# A minibinder for an antirestriction protein from unclassified Paraburkholderia

Target sequence: MARKKPAGIVAKLVPESRRLRFLPKMLGKFLWPVAENLVYSCAAKLSPEYAHGAWNFYELSNGSFYLAPRAPERMTLRIEGNQFDSTMSADAAGITISLFVLNRLIWTIHEQGGNYDPQVEQYYALREYAKQHAEGGLILRAID

Starting binder: DYQPYSMVASLNGKEIPASDLTESEEQKKEYQKLLNELISSKDEKEKEKILEELFKLLAEAAESYAKKHGIKLSQ

All structures and effects on binding described here come from computer prediction, not from laboratory measurement.

## The binder's opening loop, second helix and second strand

Q: What does the binder swap Y5L do in round 1?

A: The predicted effect is neutral, so the starting design remains the template, the running best on which each round builds. Tyrosine in this loop rests against the target's L20, whereas leucine only grazes the target's W32 and E36. The tyrosine contact appears dispensable.

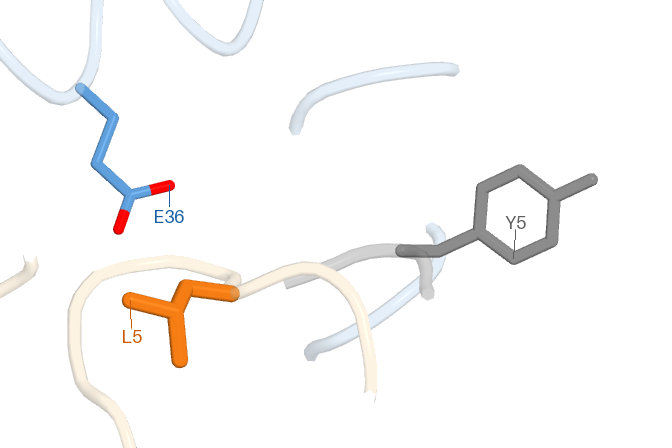
Y5L near target E36, with the old binder overlaid on the new pose; in close-ups, old side chains are gray, new ones orange and target residues blue. These views use one predicted model apiece and draw its polar contacts as dashes; only those that persist from model to model count as bonds in the text.

Q: How does K47R/F55H fare in round 2?

A: Its predicted effect is negative, and the pair is dropped. Arginine keeps lysine's contact with the target's F30, but histidine loses phenylalanine's hold on the target's W32. A more polar ring may suit that tryptophan poorly, though neither swap is tested alone.

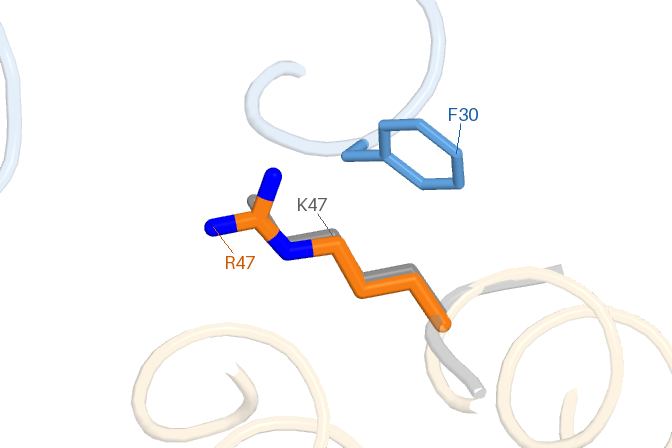
K47R beside target F30.

Q: Round 3 puts P17L in the second strand. What follows?

A: The predicted effect is negligible. Leucine lies against the target's Y40, as proline does, and also reaches its H52, while binder L54 loses touch with target P33. Either nonpolar residue seems adequate here, and the template keeps proline.

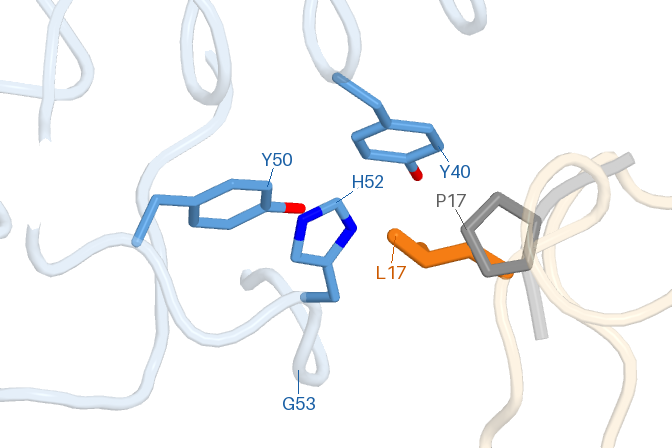
P17L with target Y40, Y50, H52 and G53.

## The helices over the target's F30 to N37

Q: What comes of Y31F/K47E in round 4?

A: A strongly negative effect is predicted, with no reliable binding pose. Phenylalanine lacks the hydroxyl that probably makes Y31's hydrogen bond to target N37. Glutamate reverses the charge of a lysine lying against target F30. Either change could be responsible.

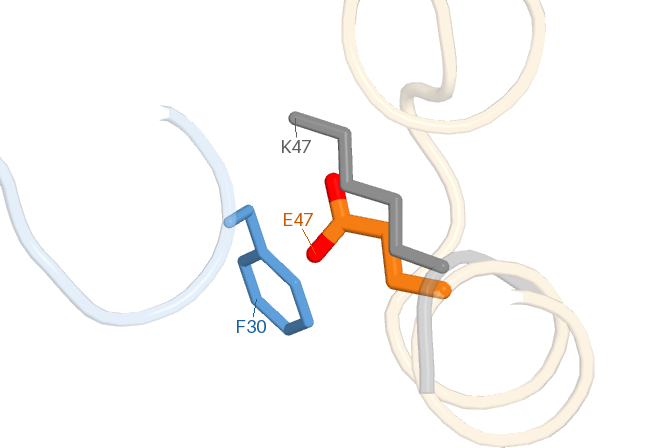
K47E near target F30, with the variant overlaid on the earlier pose.

Q: And K47V/L54Q in round 5?

A: The predicted effect is sharply negative, and the binder cannot be placed with confidence. In the template, K47 covers target F30 and L54 meets target P33. Valine is shorter than lysine and less suited to a helix, while glutamine brings a polar amide to a nonpolar contact. Both plausibly weaken this face.

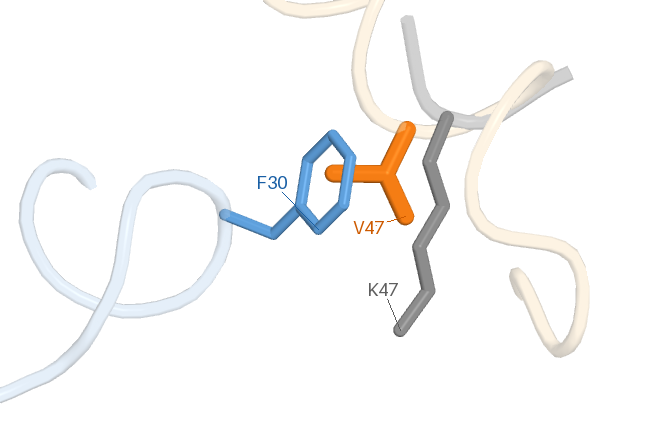
K47V near target F30, with the variant superimposed on the earlier pose.

Q: What happens with F55L in round 6?

A: The effect is predicted to be neutral, and the template stands. Leucine still meets the target's W32, although binder M7 slips off target W32 and P33. An aromatic ring is apparently not essential at position 55.

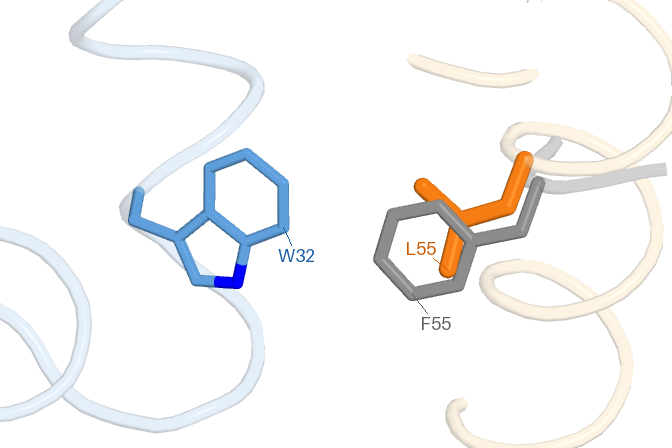
F55L beside target W32.

Q: Round 7 tries L38M. What is the result?

A: There is no appreciable predicted effect, so leucine stays. It touches both F30 and P33 on the target, while methionine retains only F30. A flexible hydrophobic chain of similar size seems to serve about as well.

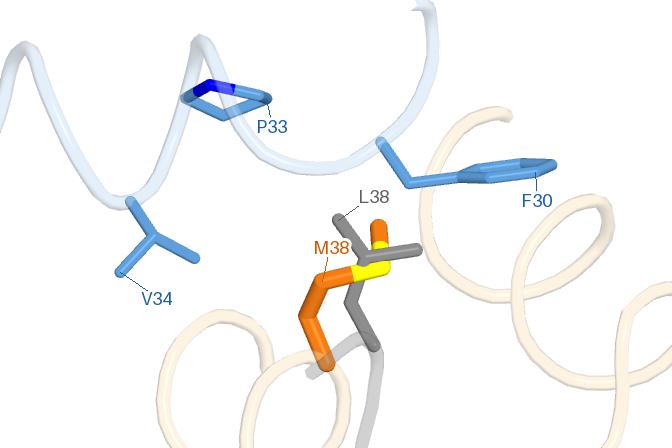
L38M with target F30, P33 and V34.

Q: Where does M7V/L38F lead in round 8?

A: To a strongly negative predicted effect, without a trustworthy pose. Binder M7 normally lies against target W32, P33 and E36, and valine has less reach. Phenylalanine may crowd the space L38 fills beside target F30 and P33, but the two swaps cannot be separated.

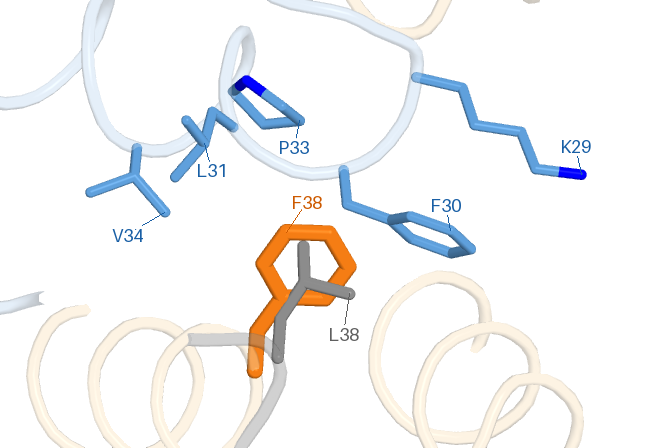
L38F with target K29, F30, L31, P33 and V34.

## The binder's loop beside the target's E36

Q: What does M7L do in round 9?

A: Its predicted effect is neutral, and it is not kept. Leucine gives up methionine's packing against target W32, P33 and E36 but preserves the backbone hydrogen bond to E36. That packing seems to contribute little.

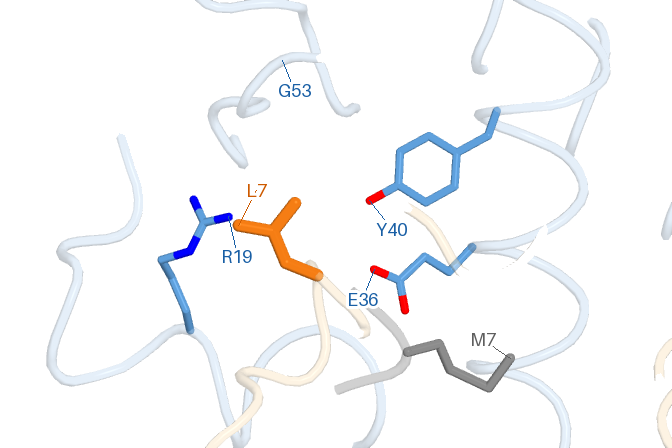
M7L with target R19, E36, Y40 and G53, the old binder overlaid on the new pose.

Q: How about M7Q/D20E in round 10?

A: The predicted effect is again neutral, leaving the template unchanged. Glutamine loses methionine's contacts, including the backbone hydrogen bond, and merely brushes target L20. Binder position 20 skims target H52 with either acid. This loop appears able to shift at little cost.

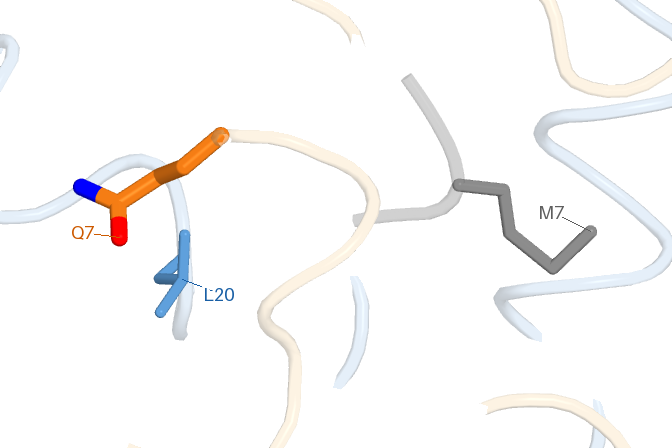
M7Q near target L20, with the old binder overlaid on the new pose.

## The helical face and the strand beside the target's Y40

Q: Round 11 combines Y31N/L38W. How does it do?

A: The predicted effect is heavily negative, and no dependable pose emerges. Asparagine can form hydrogen bonds but may fall short of target N37, which tyrosine both bonds to and leans on. Tryptophan may be too bulky for leucine's place by target F30 and P33. Neither explanation is isolated.

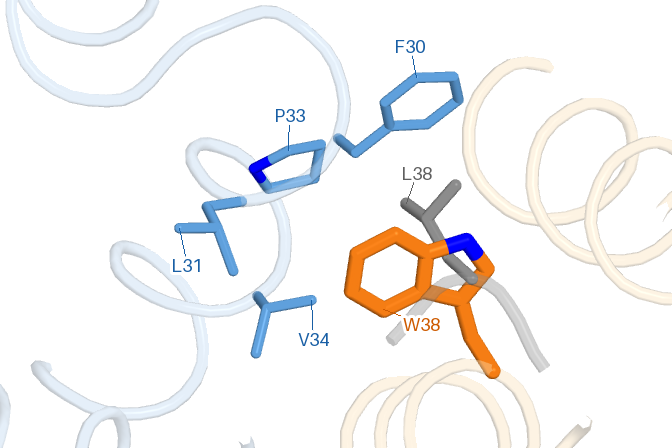
L38W with target F30, L31, P33 and V34.

Q: What is the outcome of E44W/E48S in round 12?

A: A large negative effect is predicted, and the binder's placement becomes uncertain. Both glutamates flank target F30 in the template, and E48 forms a salt bridge with target K29. Serine cannot make that bridge, and tryptophan adds considerable bulk, so either could disturb the fit.

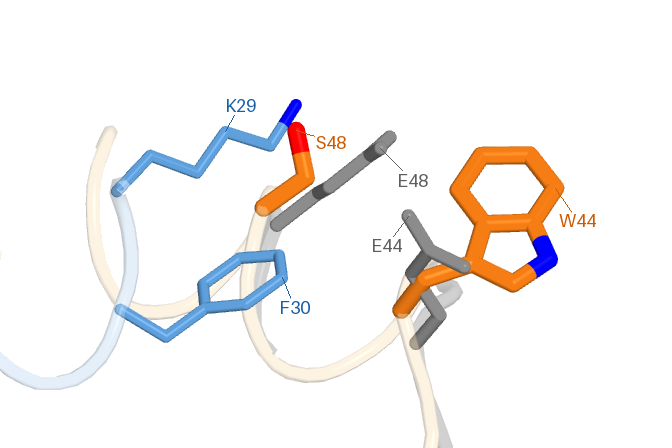
E44W/E48S near target K29 and F30, with the variant overlaid on the earlier pose.

Q: What does L54Y change in round 13?

A: Overall its predicted effect is neutral, and it is set aside. Tyrosine keeps leucine's contact with target P33. Binder M7 moves from target W32 and P33 to V39, Y40 and W55, and binder E15 loses its salt bridge to target R19. The larger ring seems to be accommodated without net benefit.

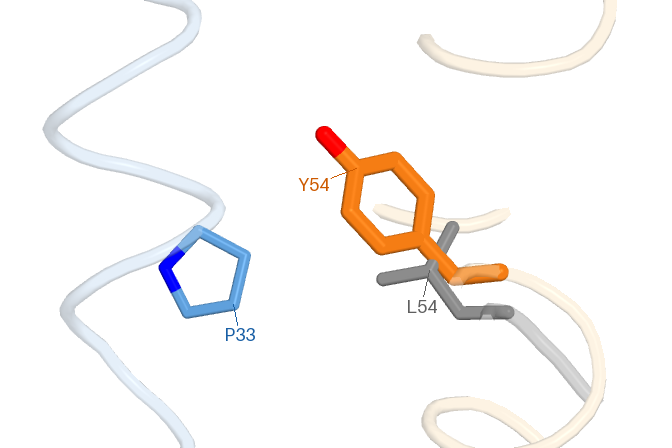
L54Y beside target P33.

Q: How does P17R/E48M turn out in round 14?

A: The predicted effect is negative. Arginine keeps proline's contact with target Y40 and adds target Y50. Methionine still lies against target F30 and touches K29, but cannot form glutamate's salt bridge. Losing that charge pair is a plausible cause, although arginine may share the blame.

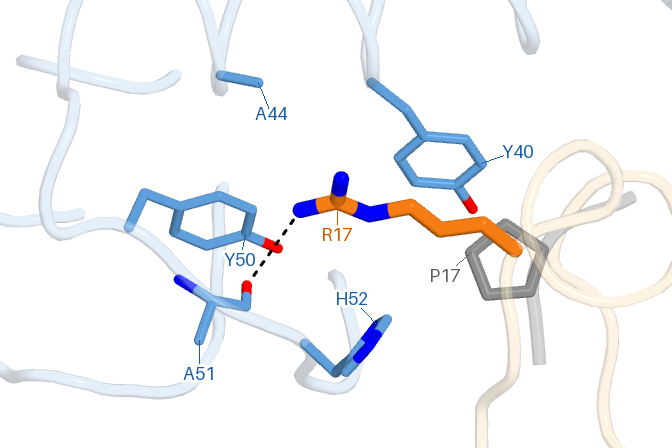
P17R with target Y40, A44, Y50, A51 and H52.

Q: Round 15 tests L51F. What happens?

A: This swap has a negative predicted effect and is discarded. Leucine touches target F30. Phenylalanine reaches target W32 as well, but binder F55 loses its own contact with W32, suggesting that the new ring displaces a useful neighbour.

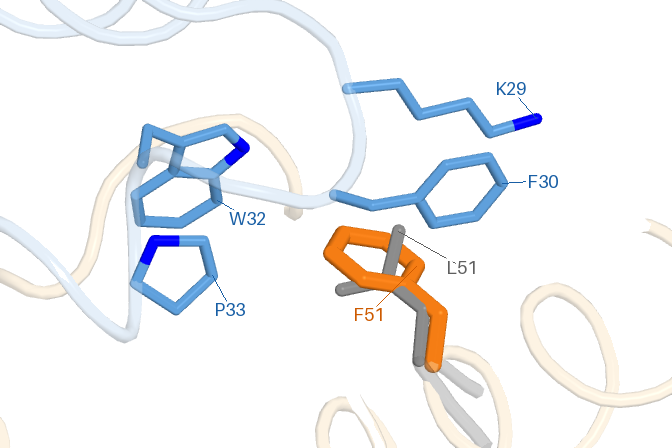
L51F with target K29, F30, W32 and P33.

## The binder's strands and helices

Q: What does S10N do in round 16?

A: The predicted effect is positive, and this variant becomes the template. Neither serine nor asparagine at this first-strand position steadily touches the target. Elsewhere, binder E15 trades its salt bridge with target R19 and its unfavourable closeness to target E16 for a hydrogen bond to the backbone of target A54. Binder I39 gains target Q112, while binder L51 leaves target F30. The benefit is presumably indirect, perhaps from repositioned strands.

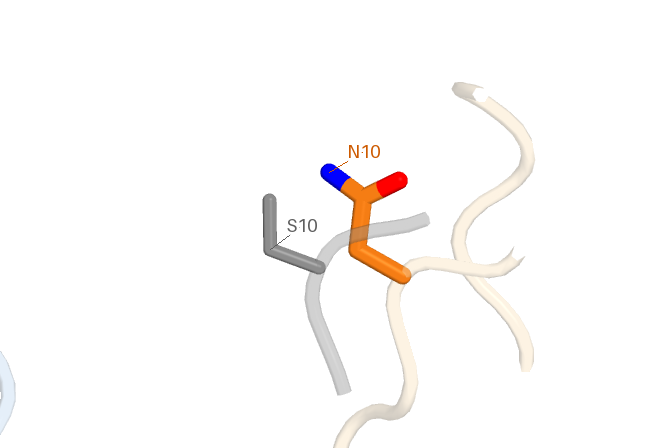
S10N, with no target residue close enough to draw.

Q: What does I39R/E48L do to this template in round 17?

A: Its predicted effect is strongly negative, with no convincing pose. Binder I39 nestles among target L31, V34, T108 and Q112, a partly hydrophobic patch that may not suit a long, charged arginine. Leucine also removes E48's salt bridge to target K29. Their separate shares are unknown.

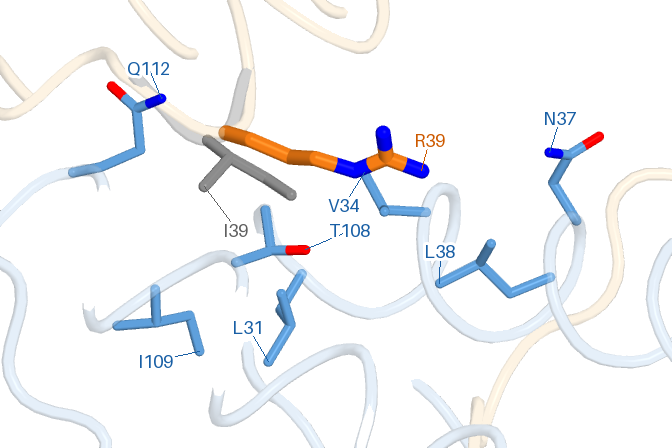
I39R with target L31, V34, N37, L38, T108, I109 and Q112, the variant overlaid on the earlier pose.

Q: How does F55I fare in round 18?

A: The effect is predicted to be markedly negative. Isoleucine loses phenylalanine's steady contact with target W32, and binder E15's hydrogen bond to target A54 disappears. Leucine was tolerated on the earlier template, so shape probably matters alongside hydrophobicity: isoleucine branches near the backbone and may not reach the tryptophan as well.

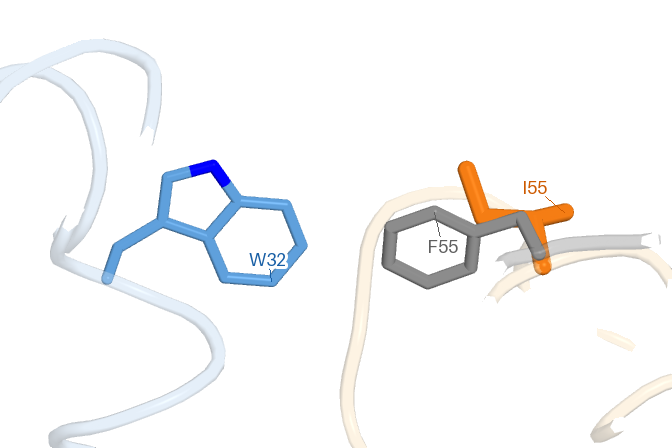
F55I near target W32.

Q: What comes of K14N/A18G in round 19?

A: A positive effect is predicted, and both swaps join S10N in the template. Neither position steadily touches the target, before or after. Binder E15 now makes a backbone-to-backbone hydrogen bond with target G53, binder I16 meets target H52, and binder L51 regains target F30. The hydrogen bonds from binder M7 to target E36 and binder E15 to target A54 go, as does binder I39's contact with target Q112. The second strand may settle better, but neither swap can be credited alone.

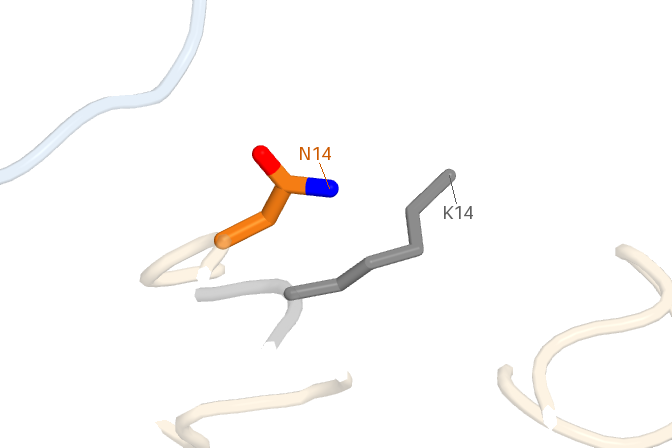
K14N, with no target residue close enough to draw.

## The whole interface

The best design carries S10N/K14N/A18G: DYQPYSMVANLNGNEIPGSDLTESEEQKKEYQKLLNELISSKDEKEKEKILEELFKLLAEAAESYAKKHGIKLSQ

Its modelled interface is confident, and it is predicted to bind far better than the starting design.

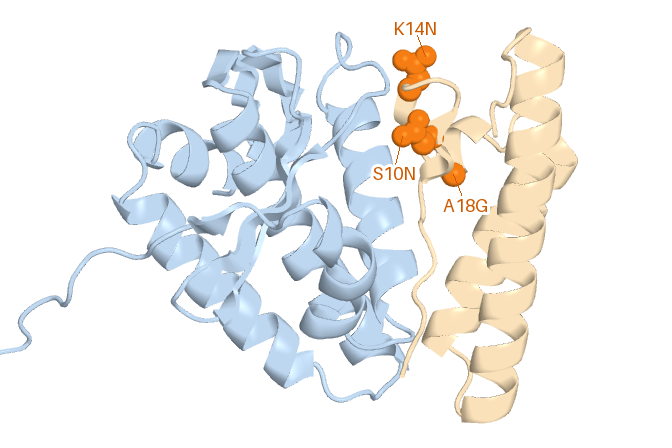
The final complex, with the target pale blue, the binder pale orange and side chains that differ from the start as orange spheres.

The predictions favor a hydrophobic helical face, formed by binder L35, L38, I39, L51 and F55, over the target's F30 to V34. Position 55 needs to reach target W32, as phenylalanine and leucine do. Leucine is preferred to phenylalanine at 51, and leucine or methionine suits 38. Around this core, they favor keeping binder Y31 bonded to target N37, E48 paired with target K29, and E44 and K47 against target F30, though the evidence comes from paired swaps.

Binder positions 5, 7, 17 and 54 tolerate some variation. The predicted gains come from N10 and the N14/G18 pair, outside direct contact, and leave the second strand lying along target Y40 and H52 to A54. The swaps most clearly worth avoiding are F55I and L51F. Large rings at 38, arginine at 39 and loss of the acid at 48 are also suspect, though none is tested alone.